The starting design was a nanobody set against the helices and neighbouring loops of a DUF6894 domain-containing protein from Nitrobacteraceae.

Target: MPRYFFHVHNVEPSIDTQGEELPDDEAAWREATSYAGALFKDIDGRFRPGQEWSLEVMNETRKPIFFIHVGSRRKK

Starting nanobody: QLQLQESGPGLVKPSETLSLTCTVSGGSTLIHLFNWGWIRQPPGKGLEWIGHINPNRKTNYNPSLENRVTISVDTSKNQFSLKLSSVTAADTAVYYCARFAQLAEDYGVGSVAYRGQGTLVTVSS

A model of the two together, with the target as the first chain:
Amino acid sequence: MPRYFFHVHNVEPSIDTQGEELPDDEAAWREATSYAGALFKDIDGRFRPGQEWSLEVMNETRKPIFFIHVGSRRKK
Amino acid sequence: QLQLQESGPGLVKPSETLSLTCTVSGGSTLIHLFNWGWIRQPPGKGLEWIGHINPNRKTNYNPSLENRVTISVDTSKNQFSLKLSSVTAADTAVYYCARFAQLAEDYGVGSVAYRGQGTLVTVSS
Repeated sequence: MPRYFFHVHNVEPSIDTQGEELPDDEAAWREATSYAGALFKDIDGRFRPGQEWSLEVMNETRKPIFFIHVGSRRKK
Repeated sequence: QLQLQESGPGLVKPSETLSLTCTVSGGSTLIHLFNWGWIRQPPGKGLEWIGHINPNRKTNYNPSLENRVTISVDTSKNQFSLKLSSVTAADTAVYYCARFAQLAEDYGVGSVAYRGQGTLVTVSS
């Protein structure tokens, strides 16, 4: 099974050195959205307007295949 | 959906090592990407953070316990563990395994995102 890597950028960056074997890119996307959802819920009010973070998924040849960006802003 | 189940002996003799395991199920299979750890509640007292292990096996321990605590993860078994050495009666408490919030700036009981049901460990002769 292909191996995928899930990297978090900005606000306590996290590098996935282990990776996870998943059946295909669709499975990797589902895991990415689940992981991003868990991270966003973990904010619990500590995510301030103007902050941003992202999740990058790389395949086993280290090519980026998915990117999720969460941004925010204060509107006046 | 996420289920955390504590297991281990409920009675430990003074000076011995308290050893607990938490089995993770029902959630994402990406165990290595989350922060896992332990909190406890001694009888009649508040919750106390013991520590947690971050992705890539970096650990963070409560300074008051750090010389006696080891937290480890076995991703192949979806398990993580607590070892607390040289226990005394003061270590009697309900122990909870927990997932700790990622993006948190501070460590402690306030960063617990999800916890198990808890297991009582009594330190007694």

All structures and changes in binding came from computation, not experiment. Numbering ran sequentially along each chain, without an antibody scheme. CDR1 lay across target F6, D16 to E20, E31, Y35 and A38. In CDR2, N56 hydrogen-bonded to target I15 and T17, while CDR3 reached target V11 and L39, its R99 forming a salt bridge with target D42.

The first mutant combined N54D and L103F. N54 had no stable partner, and L103 touched only target V11. Predicted binding improved, making this the baseline. D54 remained unengaged, but F103 added packing against target E12, L39 and I43 and backbone hydrogen bonds to E12 and R46. The ring probably covered more hydrophobic surface, though neither mutation was tested alone.

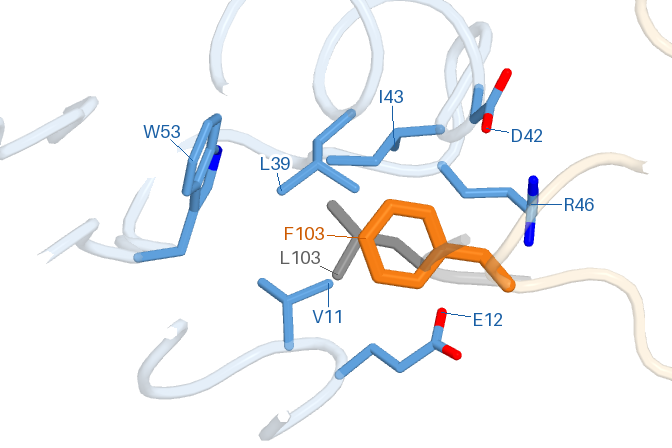
L103F, with the old side chain gray, the new one orange, and target residues including V11, L39 and I43 blue. Here and below, any dashes link polar atoms that lie close in one sampled model; the description keeps to bonds found in a majority of the models.

L33I and F103Y changed that ring and a leucine resting on target F6, D16 and Y35. The mutant scored far below the baseline. No reliable pose emerged, so contacts could not explain the result. Branching near the backbone or a hydroxyl amid hydrophobic groups may have fitted poorly.

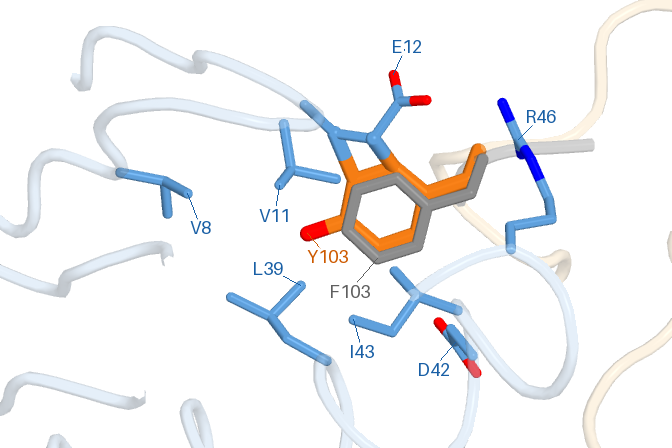
F103Y with target V8, L39 and I43.

Next, F103A removed the ring from target L39 and I43, while L30I altered a contact with target F6, E20, E31 and Y35. Predicted binding was reduced. A103 packed only against target E12, and I30 lost target Y35, suggesting a cost in hydrophobic burial.

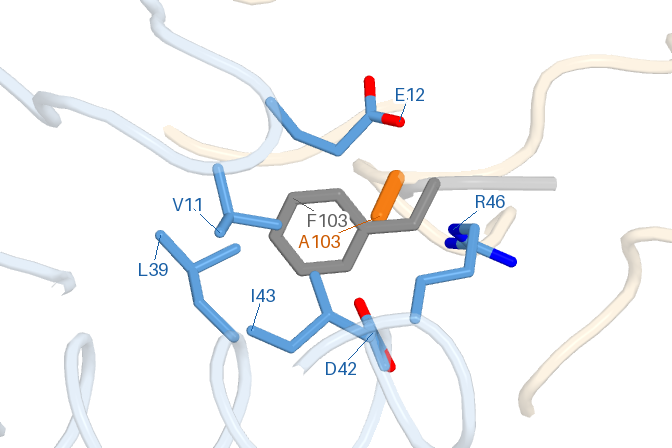
F103A with target E12, L39 and I43.

H32R came with G110D. H32 had hydrogen-bonded to target D16 and lain along Q18 and G19; G110 had no lasting contact. The pair came out ahead in the prediction and was kept. R32 formed salt bridges with target D16 and E20 and bonded to the G19 backbone, while D110 found no consistent partner. A long, positive side chain plausibly suited this acidic loop. Binder Q102 also gained a hydrogen bond to target Y35.

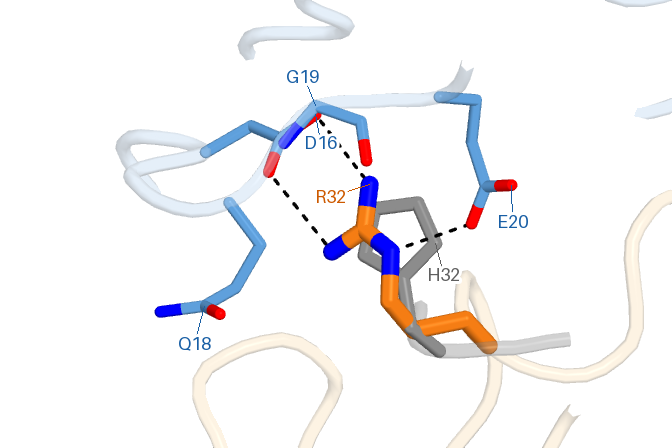
H32R with target D16, Q18, G19 and E20.

T29S and A101S followed. T29 only grazed target E31, S34 and Y35, and A101 rested on target D42. This mutant was predicted to bind much more tightly and became the baseline. S29 hydrogen-bonded to the side chain and backbone of target S34, perhaps because losing a methyl freed its hydroxyl to turn. S101 still met target D42, now joined by binder A113. The credit could not be divided between the mutations.

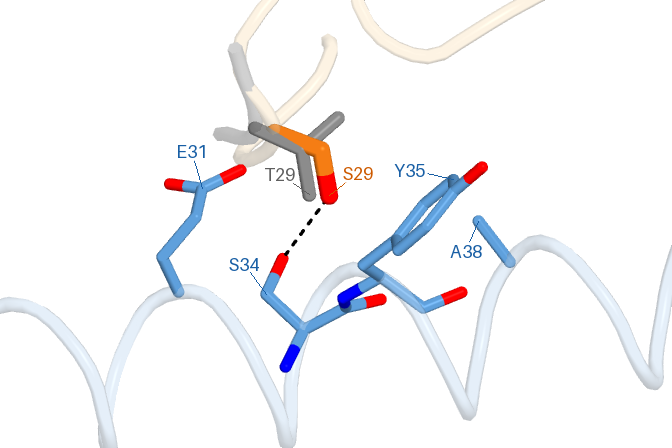
T29S with target E31, S34 and Y35.

L30Y and L33W enlarged two leucines, the former against target E20 and E31, the latter against F6, E31 and Y35. Predicted binding was greatly reduced. W33 kept its neighbours and bonded to target E31, but Y30 moved to target A38, and binder S28 and S29 lost their bonds to target S34. The added bulk probably displaced CDR1.

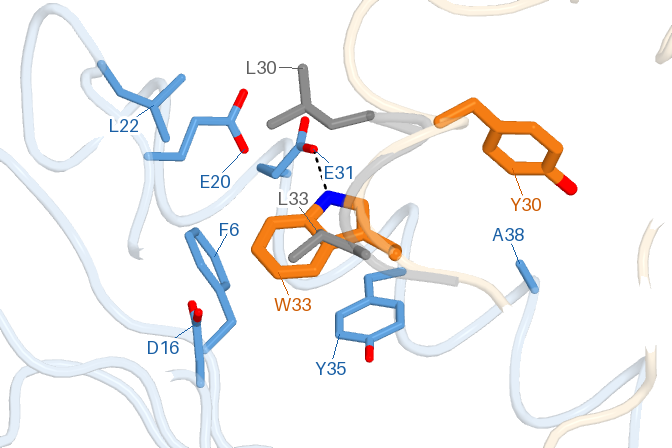
L33W and L30Y with target F6, E31, Y35 and A38.

F34I and N56G replaced a ring lying on target Y35 and A38 and an amide bonded to target I15 and T17. The mutant fell far behind in the prediction. The nanobody shifted, I34 lost target A38, and G56 merely brushed target S14. Glycine has no side chain to supply those bonds, so CDR2 had likely lost its anchor.

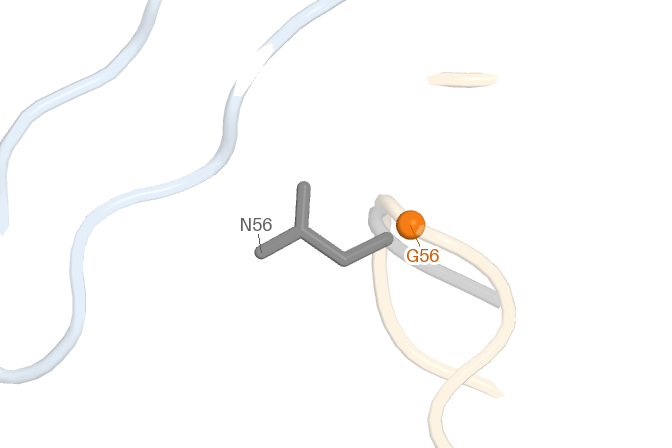
N56G, with the earlier binder overlaid on the new pose and no target residue near enough to draw.

In the baseline, F103 now sat among target V8, N10, L39, I43 and W53, with A113 against target D42. F103E with A113L was predicted to weaken binding sharply. L113 kept its contact, whereas E103 bonded to target N10 and, through its backbone, R46, but lost the ring's packing. A carboxylate seemed ill suited to this largely hydrophobic pocket.

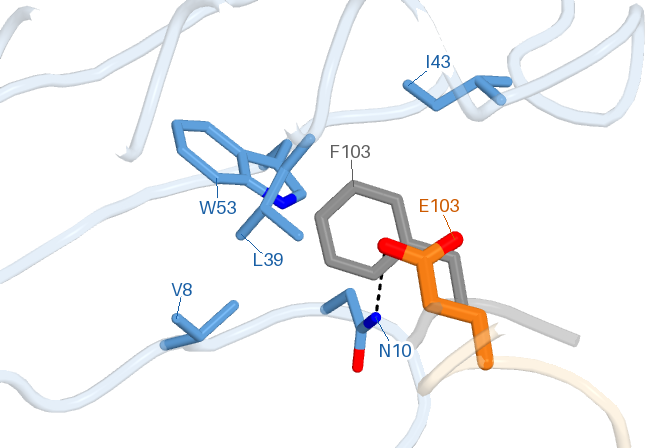
F103E with target V8, N10, L39, I43 and W53.

F34L and N56D revisited the packing on target Y35 and A38 and the bonds to target I15 and T17. The pair scored far below the baseline. In a shifted pose, L34 retained both neighbours, but D56 disengaged. Aspartate lacks asparagine's hydrogen-bond donor, which the target backbone may have needed.

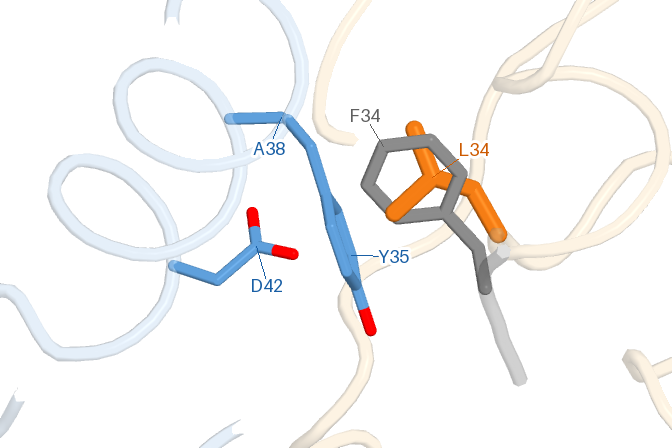
F34L with target Y35, A38 and D42.

Another mutant paired L30I, at the contact with target E20 and E31, with F34L, over target Y35 and A38. It was predicted to bind far more weakly. The complex could not be modelled with confidence, leaving the cause unclear, though side-chain shape seemed to matter beyond hydrophobicity.

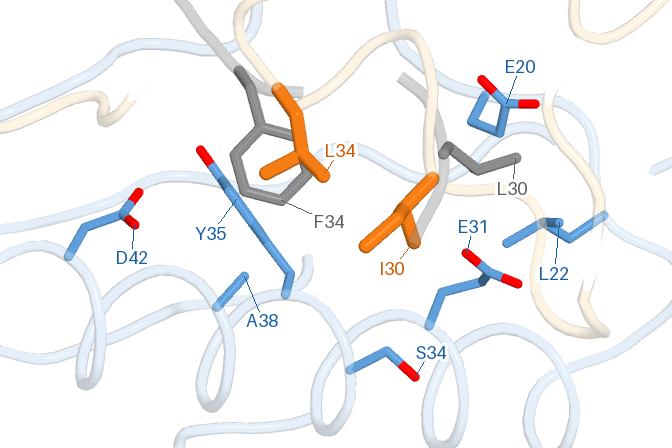
L30I and F34L with target E20, E31, Y35 and A38.

R32N and Q102V replaced the arginine bridging target D16 and E20 and the glutamine that bonded to target Y35 and leaned on L39. Predicted binding dropped steeply. No dependable placement was found, but asparagine lacks the charge for salt bridges and valine the amide for hydrogen bonding, and either could have mattered.

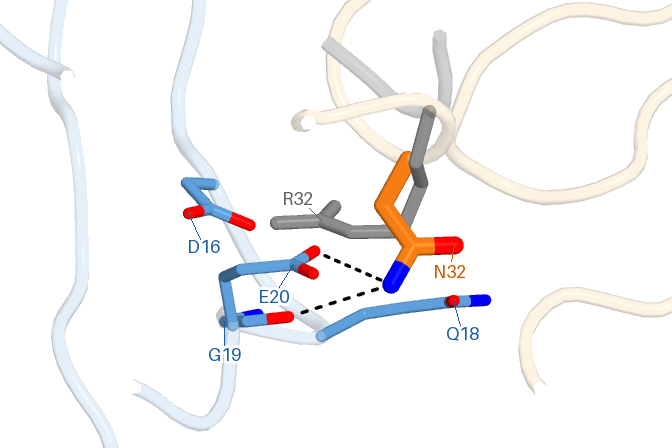
R32N with target D16, Q18, G19 and E20.

F34I was then combined with D110L. F34 covered target Y35 and A38, and the D110 backbone by now bonded to target R46. The prediction put this mutant far behind. L110 preserved that bond, but I34 scarcely reached target Y35, suggesting that isoleucine could not span the ring's surface.

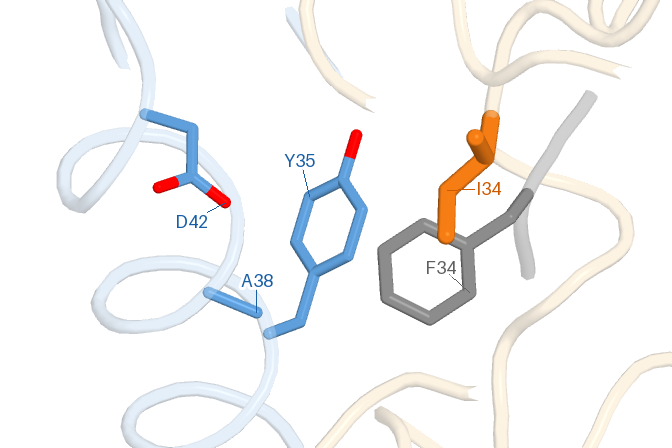
F34I with target Y35, A38 and D42.

R32W and L33F put aromatics where arginine had held the target's acidic loop and leucine had met target F6, E31 and Y35. Together they were predicted to weaken binding greatly. W32 lost steady contact, while F33 spread onto target D16, G19 and E20. That packing apparently could not replace the salt bridges.

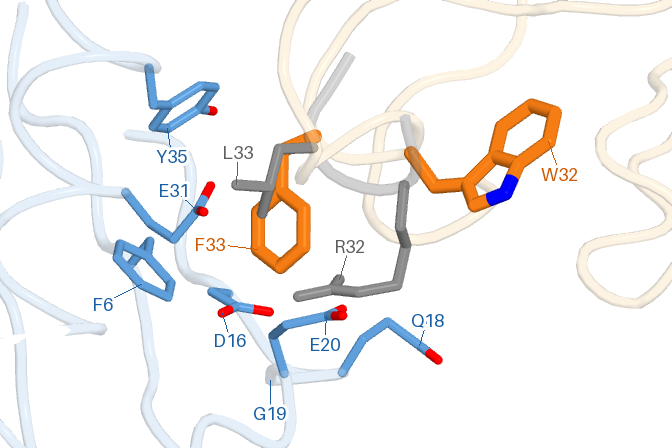
L33F and R32W with target F6, D16, E20 and Y35.

N56Q and F103W enlarged the amide at target I15 and T17 and the ring in the target's hydrophobic pocket. The mutant scored far lower than the baseline. Q56 held only target I15; W103 gained target D42, R46 and a bond to the L39 backbone, but lost V8. Either site may have been sensitive to size.

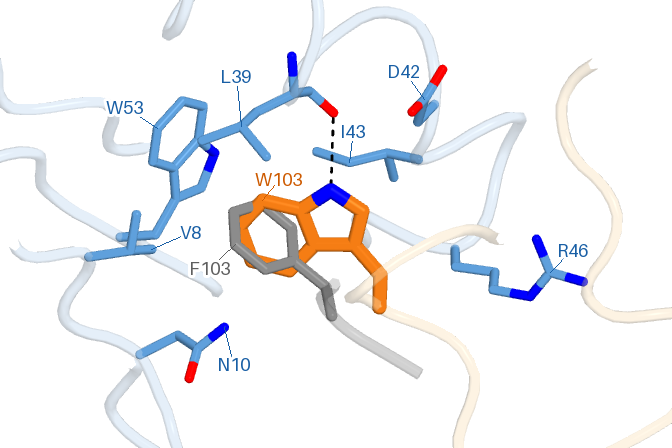
F103W with target V8, L39, I43, R46 and W53.

L30I, beside target E20 and E31, returned with Q102G, which removed the side chain meeting target Y35 and L39. Predicted binding was much reduced. I30 kept leucine's contacts, but G102 only skimmed target V11 and E12, and binder F103 left target V8. The glutamine may have helped seat CDR3.

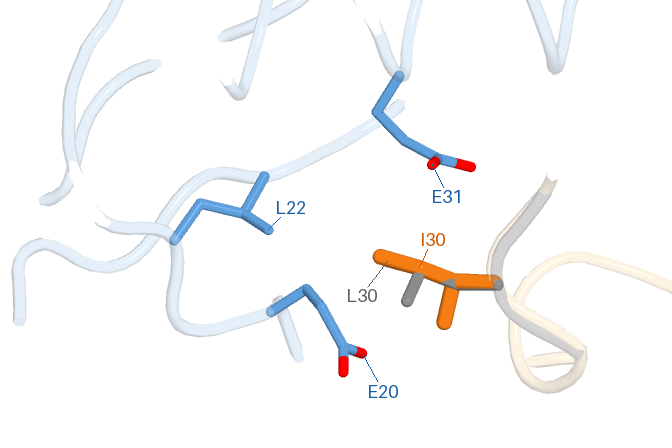
L30I with target E20, L22 and E31.

R32Y and S111E changed the arginine paired with target D16 and E20 and a serine just within reach of target R46. This mutant came out far behind in the prediction. Y32 hydrogen-bonded along the acidic loop and E111 formed a salt bridge with target R46, but the bonds to target S34 disappeared. Again, a neutral residue seemed a poor substitute for arginine.

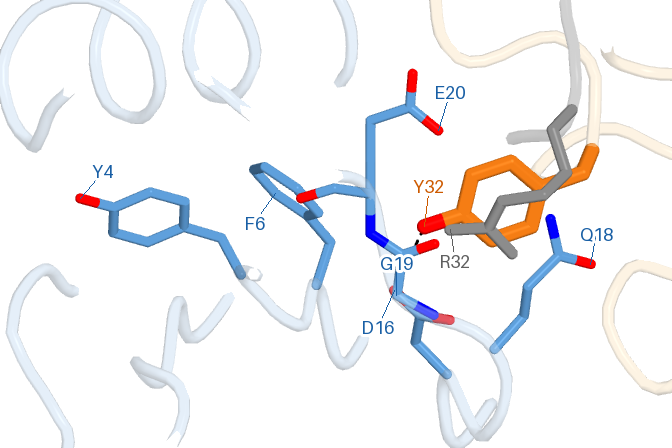
R32Y with target D16, Q18, G19 and E20.

S28T and S111D altered serines that respectively bonded to target S34 and grazed target R46. Binding was predicted to be much weaker. D111 formed a salt bridge with target R46, while T28 lost its hydrogen bond. The extra methyl may have interfered, or an acid at binder position 111 carried a cost the contacts did not show.

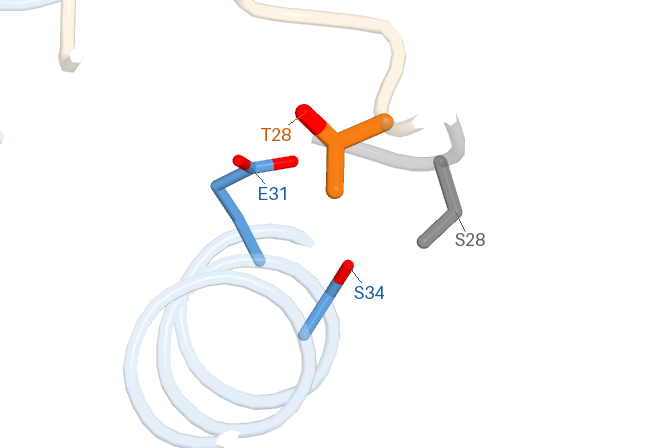
S28T with target E31 and S34.

R99Y and F103Y changed the partner of target D42 and the ring among target V8, L39, I43 and W53. The pair scored far below the baseline. With no trustworthy pose, the lost charge and a buried hydroxyl remained only possible explanations.

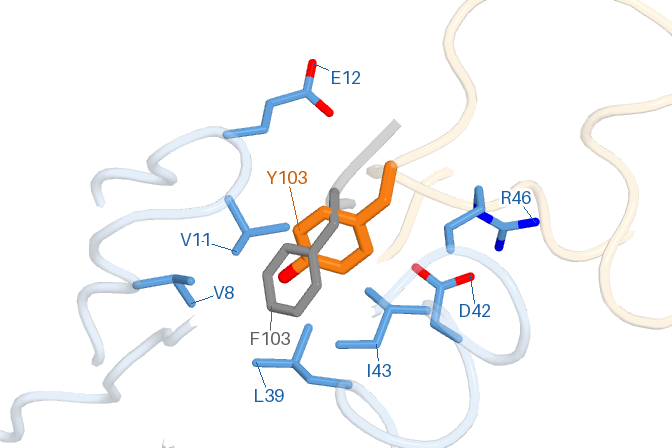
F103Y with target V8, L39, D42 and I43.

The best design carried T29S, H32R, N54D, A101S, L103F and G110D, and was predicted to bind far more tightly than the start, with a confidently modelled interface.

Final nanobody: QLQLQESGPGLVKPSETLSLTCTVSGGSSLIRLFNWGWIRQPPGKGLEWIGHIDPNRKTNYNPSLENRVTISVDTSKNQFSLKLSSVTAADTAVYYCARFSQFAEDYGVDSVAYRGQGTLVTVSS

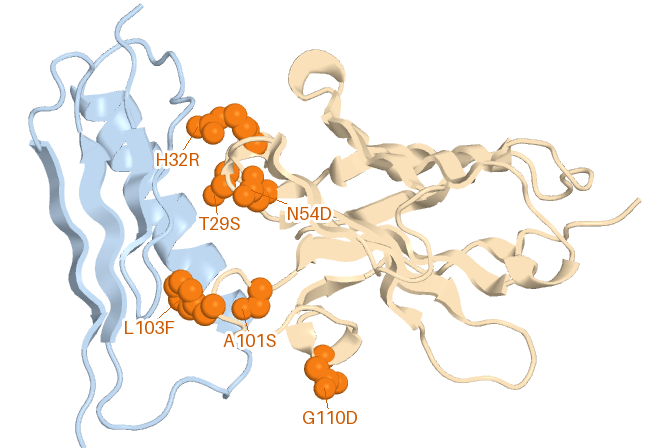
The final complex, with the target pale blue, the binder pale orange and the mutated side chains as orange spheres.

Although paired mutations left individual roles inferred, the predictions favored arginine at binder position 32 for target D16 and E20, and phenylalanine at 103 for the pocket of target V8, L39, I43 and W53. In CDR1 they favored small serines at 28 and 29 for target S34, with L30, L33 and F34 fitted around target E31, Y35 and A38. They also favored binder N56 bonding to target I15 and T17, Q102 to target Y35, and a positive R99 opposite target D42. They disfavored mutants with bulkier or beta-branched CDR1 packing residues, neutral replacements for R32, altered amides at 56 or 102, or a smaller, larger or more polar residue at 103. New salt bridges to target R46 did not offset losses elsewhere.